Side-chain replacements in a nanobody against acyl carrier protein

The target is acyl carrier protein: MSLQEAESKISTKDQTSKSLQQESTVFNRVKGIVVQQLGVDSQQVTLQANFSEDLGADSLDTVELVMAIEEEFGIEIPDENAEKIVRLSDAVEFIKKAIKSN

The starting binder is a nanobody, numbered sequentially along its chain: QVQLQESGGGLVQPGGSLRLSCAASGFTFSDYAMSWVRQAPGEGREWVSSINKSGNRAYYADSVKGRFTIARDNVKNTLYLLMDSLKSDDTAVYYCARLGGRRHGGLDSWGQGTQVTVSS

All structures here, and all verdicts on whether a replacement strengthens, weakens or maintains binding, are computed rather than measured.

The first design makes the binder replacement Arg103Asn in CDR3, and the predicted effect is neutral. Arginine forms a salt bridge with the target's Asp61, whereas the shorter, uncharged asparagine only grazes the target's Gln36 and Gln37. This ion pair apparently adds little on balance. The starting nanobody remains the running best.

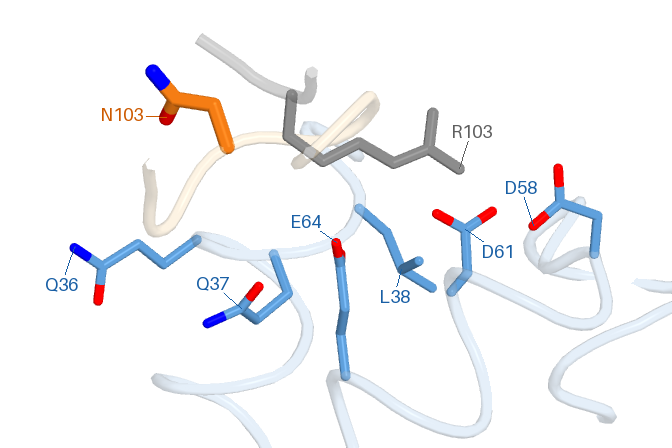
Arg103Asn, with the old side chain in gray, the new one in orange and target residues, including Gln36, Gln37 and Asp61, in blue. In every panel, a dashed line is a polar contact in that particular model; the text goes by what most predictions agree on, which may be fewer bonds.

Tyr59Ile, in CDR2, comes out behind in the prediction. The tyrosine lies against the target's helical residues Val63 and Met67 and hydrogen bonds to its Glu70. With isoleucine, the nanobody cannot be placed on the target with confidence. A branched hydrocarbon offers neither a flat ring nor a hydrogen bond donor, which may explain the loss.

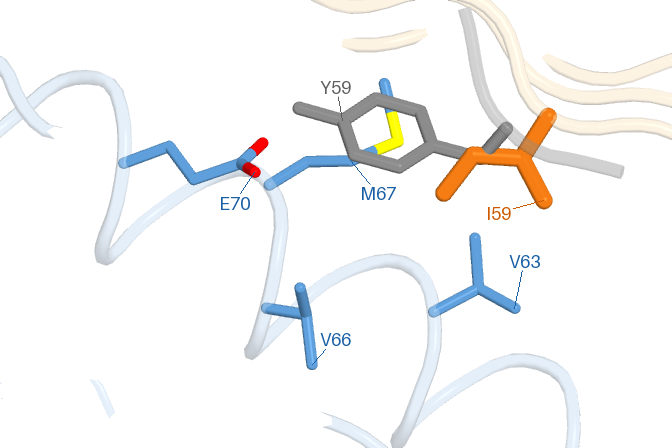
Tyr59Ile beside the target's Val63, Val66, Met67 and Glu70.

With Ala33Tyr in CDR1, the design is level with the running best. Alanine touches the target's Met67, while tyrosine also reaches Val63 and hydrogen bonds to Glu70. The pose shifts, bringing binder Arg57 against target Asp79, but binder Tyr59 loses its hold on Met67 and Glu70. Gains and losses seem to cancel, and the replacement is not kept.

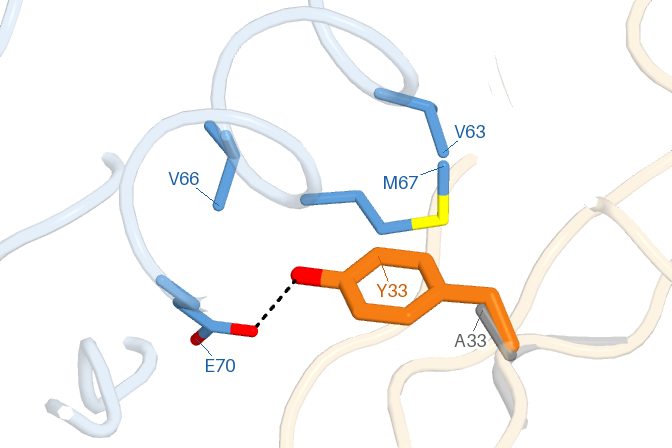
Ala33Tyr near target Val63, Met67 and Glu70, with the old binder laid onto the new pose.

Ser50Tyr + Tyr59Asp, both in CDR2, is predicted to bind more weakly. Binder Ser50 only brushes the target's Val63 and Met67, the surface on which binder Tyr59 rests, and the variant has no reliable pose. The replacements could crowd position 50 and set a negative charge beside target Glu70, but this design alone cannot apportion the blame.

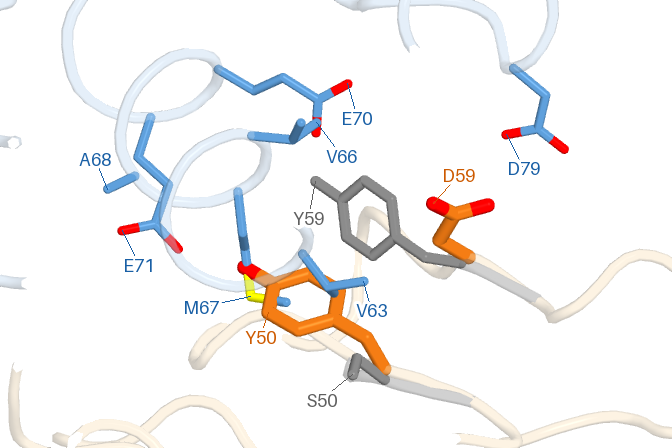
Ser50Tyr + Tyr59Asp laid onto the earlier design's pose, with target residues including Val63, Met67 and Glu70.

Ile51Val, also in CDR2, leaves the prediction essentially unchanged. Either side chain makes only glancing contact with the target's Met67, so trimming one carbon probably removes nothing the interface relies on. Isoleucine stays.

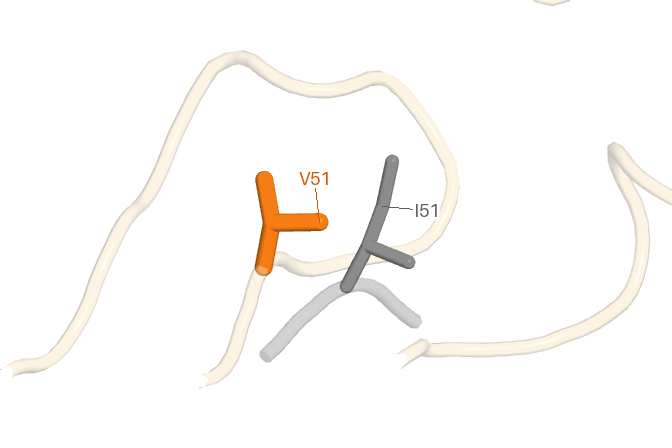
Ile51Val, with no target residue close enough to be drawn.

For Tyr59Leu, the predicted effect is negative. In place of tyrosine's contacts with target Val63, Met67 and Glu70, there is no dependable binding geometry. Leucine branches differently from isoleucine yet fares similarly, suggesting that hydrophobicity alone does not satisfy this position.

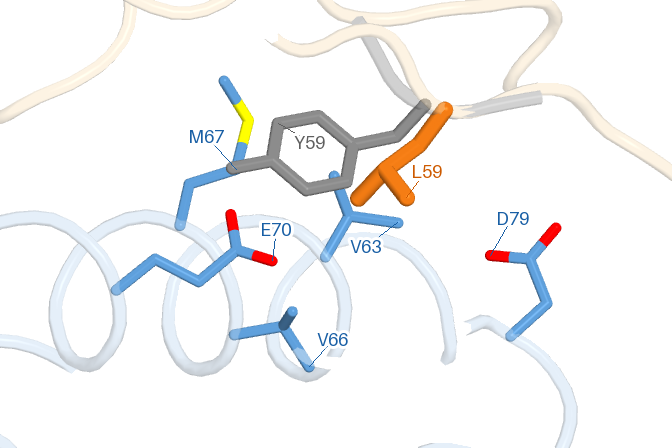
Tyr59Leu with the target's Val63, Val66, Met67, Glu70 and Asp79.

Asp31Ser, in CDR1, comes out neither ahead nor behind in the prediction. Neither residue keeps a steady contact with the target. Removing a negative charge might seem useful against an acidic surface, but this one presumably sits too far away to matter, and the replacement is dropped.

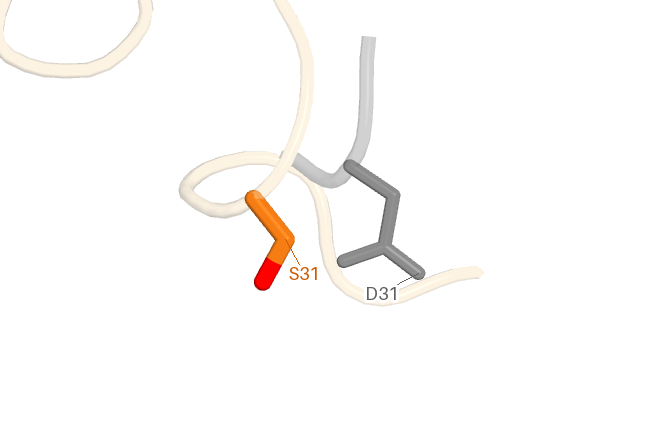
Asp31Ser, with no target residue near enough to show.

Ser50Tyr on its own is inferior by the score. Serine's light touch on target Val63 and Met67 gives way to a complex that cannot be modelled confidently, perhaps because a large, rigid ring does not fit against the helix here. This replacement is therefore harmful in the prediction even without Tyr59Asp, whose separate effect remains unknown.

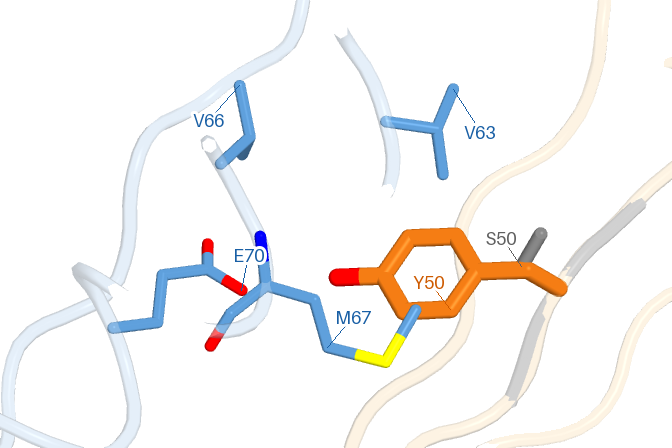
Ser50Tyr laid onto the earlier design's pose, beside target Val63, Val66, Met67 and Glu70.

The modelled interface holds steady with Ser35Gly in CDR1. Losing the side chain removes a faint contact with target Leu60, while binder Arg103 gains a backbone-to-backbone hydrogen bond with target Gln37. The exchange brings no clear advantage, so serine is retained.

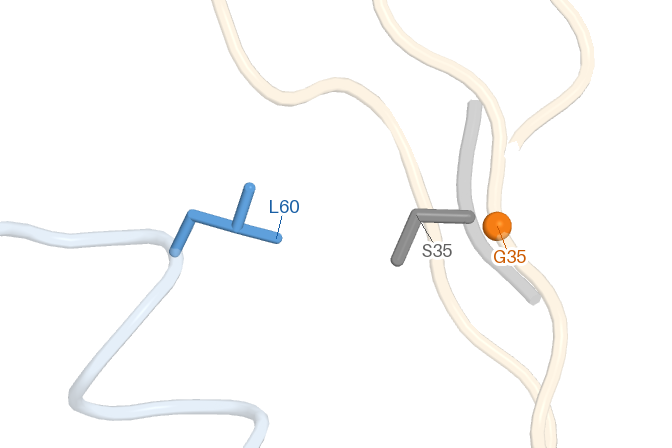
Ser35Gly next to the target's Leu60.

Ser50Met ties with the running best, which is still the starting nanobody. Methionine settles against the target's Val63, Glu64 and Met67, a surface that serine hardly reaches. Its flexible chain may adapt where tyrosine's ring cannot, although the contacts do not explain why the extra packing earns nothing.

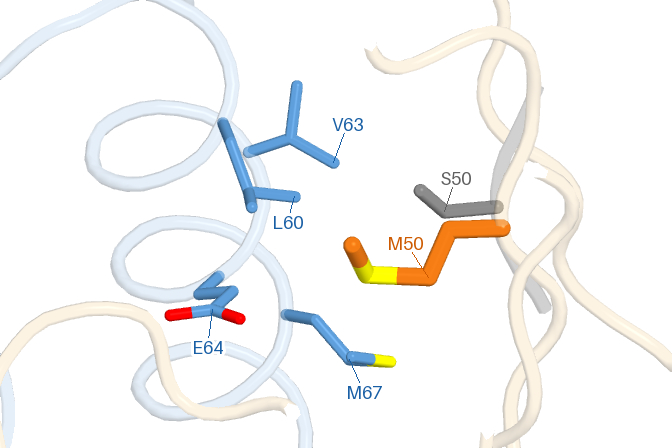
Ser50Met among the target's Leu60, Val63, Glu64 and Met67.

With Leu99His in CDR3, the modelled interface improves. Leucine simply rests against the target's Glu64, and histidine keeps that contact while adding a hydrogen bond to it. A carboxylate is costly to cover with hydrocarbon alone, so giving it a polar partner is a plausible source of the gain. This design becomes the running best, and His99 is carried forward.

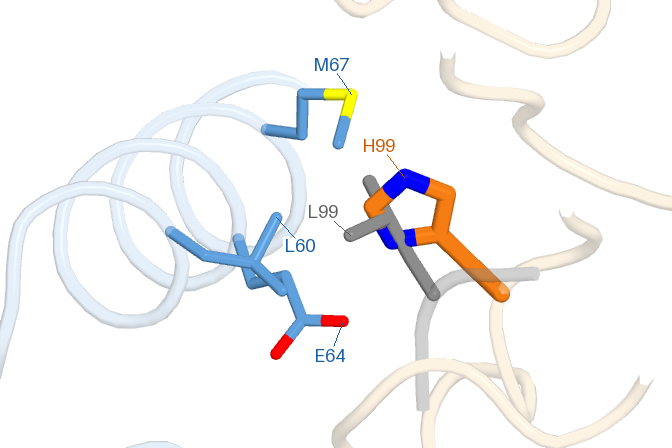
Leu99His with the target's Leu60, Glu64 and Met67.

Arg57Lys, in CDR2, makes no appreciable difference to the prediction. In the running best, arginine forms salt bridges with target Glu70 and Glu76, lies against Glu76 and hydrogen bonds to the backbone of target Ile77. Lysine preserves the Glu70 and Ile77 interactions, which suggests that those with Glu76 are dispensable. Arginine stays.

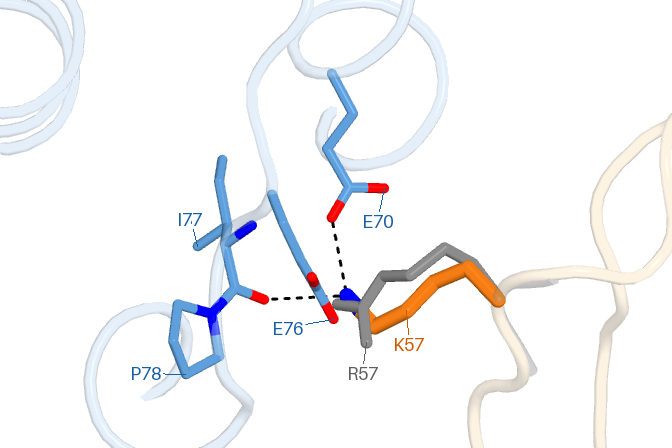
Arg57Lys beside the target's Glu70, Glu76, Ile77 and Pro78.

The design carrying Asn52Phe in CDR2 is predicted to bind more weakly. Asparagine just skims the target's Met67, and phenylalanine leaves the nanobody's placement uncertain. Aromatic rings often pair well with methionine, but this spot may lack the room, or the binder loop may need asparagine to hold its shape.

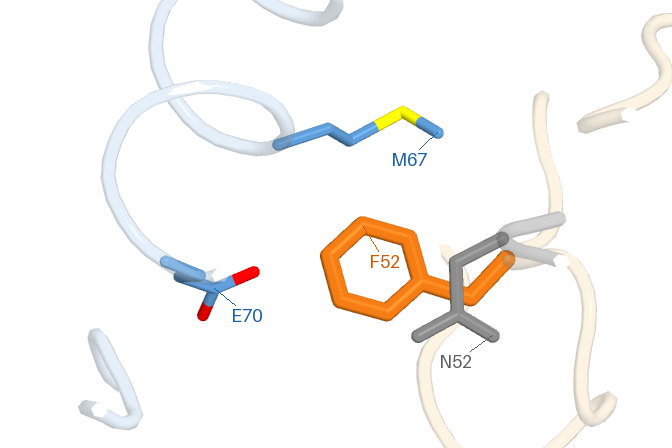
Asn52Phe near the target's Met67 and Glu70.

Ser54Asp, in the same loop, is equivalent by the score and is not adopted. Neither serine nor aspartate makes lasting contact with the target, so the added negative charge probably stays in solvent, clear of the target's carboxylates.

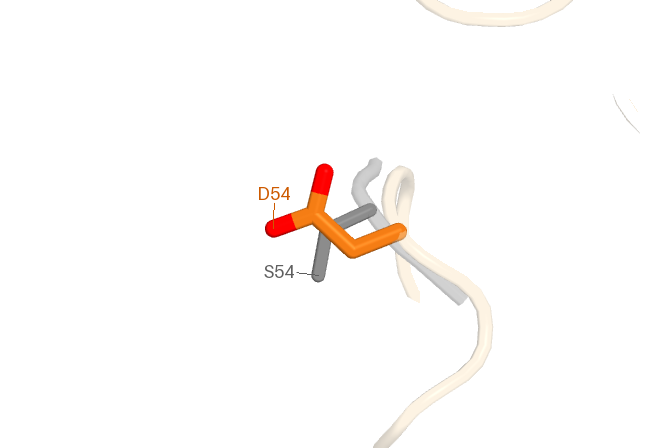
Ser54Asp, with no target residue within drawing range.

The modelled interface deteriorates with Leu107Met in CDR3. Both side chains lie against the target's Leu60, so the contacts do not account for the difference. Branched leucine may fit more snugly, or give up less freedom of motion on binding, than flexible methionine. Leucine is kept.

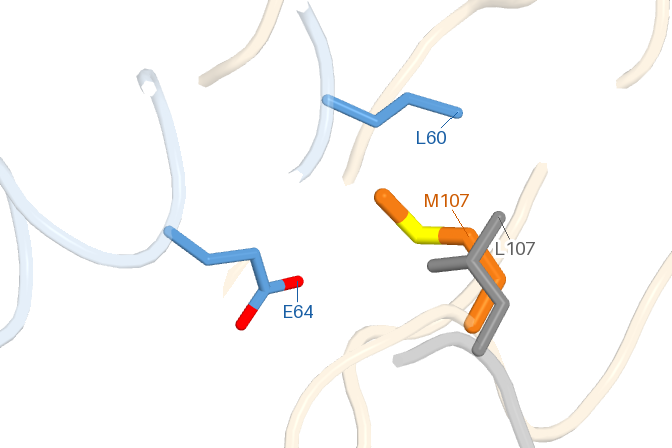
Leu107Met with the target's Leu60 and Glu64.

Ala33Phe + Gly105Arg, in CDR1 and CDR3 respectively, comes out ahead in the prediction. Phenylalanine extends alanine's contact with target Met67 to Ala68. Where glycine scarcely meets target Gln37 and Glu64, arginine lies along Gln37 and Leu38, hydrogen bonds to the backbones of Leu38 and Gly56, and forms a salt bridge with Asp61. Elsewhere, binder Ser50 and Lys53 gain packing against target Met67 and Glu71, respectively.

The ring suits a nonpolar patch on the helix, and arginine's guanidinium group suits a cluster of backbone and carboxylate oxygens. Neither replacement is tested alone, so the credit belongs to the pair, and both join His99 in the running best.

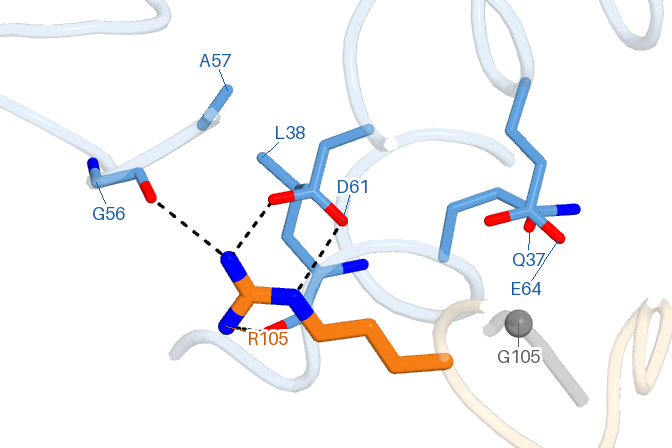
Gly105Arg with target residues including Gln37, Leu38, Gly56 and Asp61.

Tyr59His is predicted to bind more tightly than that running best. Tyrosine here contacts the target's Val63, Val66 and Met67 and hydrogen bonds to Glu70. Histidine gives up the valines, keeps Met67 and the Glu70 bond, and both touches and hydrogen bonds to target Asp79. The backbone of binder Tyr60 also bonds to Asp79, and binder Arg57 gains packing against Glu70, while binder Arg105 loses its packing against target Gln37.

A compact ring with two nitrogens seems well suited to lie between these carboxylates. Like tyrosine, and unlike isoleucine or leucine, histidine is both aromatic and able to donate a hydrogen bond. The replacement is kept.

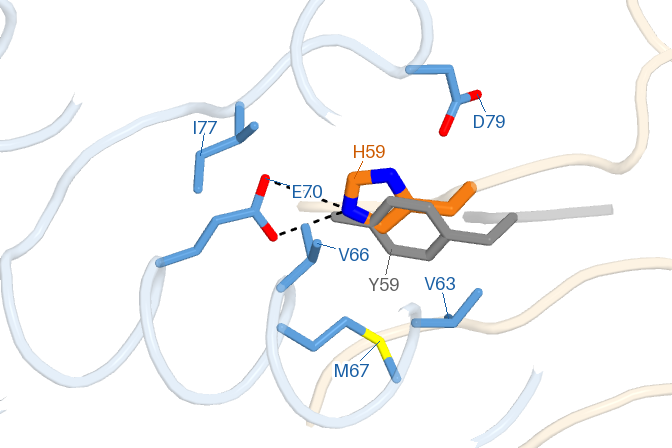
Tyr59His with target residues including Val63, Met67, Glu70 and Asp79.

The best design overall is Ala33Phe + Tyr59His + Leu99His + Gly105Arg. It is far superior to the starting nanobody by the score, and its interface is predicted with confidence.

Its sequence is: QVQLQESGGGLVQPGGSLRLSCAASGFTFSDYFMSWVRQAPGEGREWVSSINKSGNRAHYADSVKGRFTIARDNVKNTLYLLMDSLKSDDTAVYYCARHGGRRHRGLDSWGQGTQVTVSS

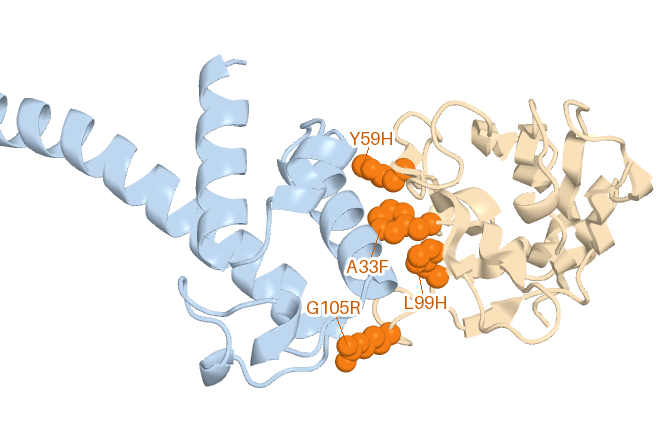
The whole final complex, with the target in pale blue, the binder in pale orange and the side chains of Ala33Phe + Tyr59His + Leu99His + Gly105Arg as orange spheres.

For this target, the predictions favor a binder that covers the nonpolar helical strip of Leu60, Val63, Met67 and Ala68 while offering hydrogen bond donors and positive charges to the surrounding acids. The clearest evidence supports polar rings at binder positions 59 and 99: His59 between target Glu70 and Asp79, and His99 against target Glu64. Binder Phe33 and Arg105 are favored as a pair, the former over target Met67 and Ala68, the latter reaching target Asp61 and nearby backbone. Binder position 107 prefers leucine to methionine against target Leu60, and position 57 accepts either arginine or lysine beside target Glu70. Binder Trp47 on target Val63 and binder Lys53 on target Glu71 also belong to the modelled interface, though neither is varied.

The predictions disfavor purely aliphatic side chains at binder position 59 and bulky aromatic rings at positions 50 and 52. They are indifferent to the small changes tried at positions 31, 35, 51 and 54, which hardly meet the target. Extra packing alone need not help: each design that advances in the prediction adds a polar interaction with a target carboxylate while keeping the nonpolar strip covered.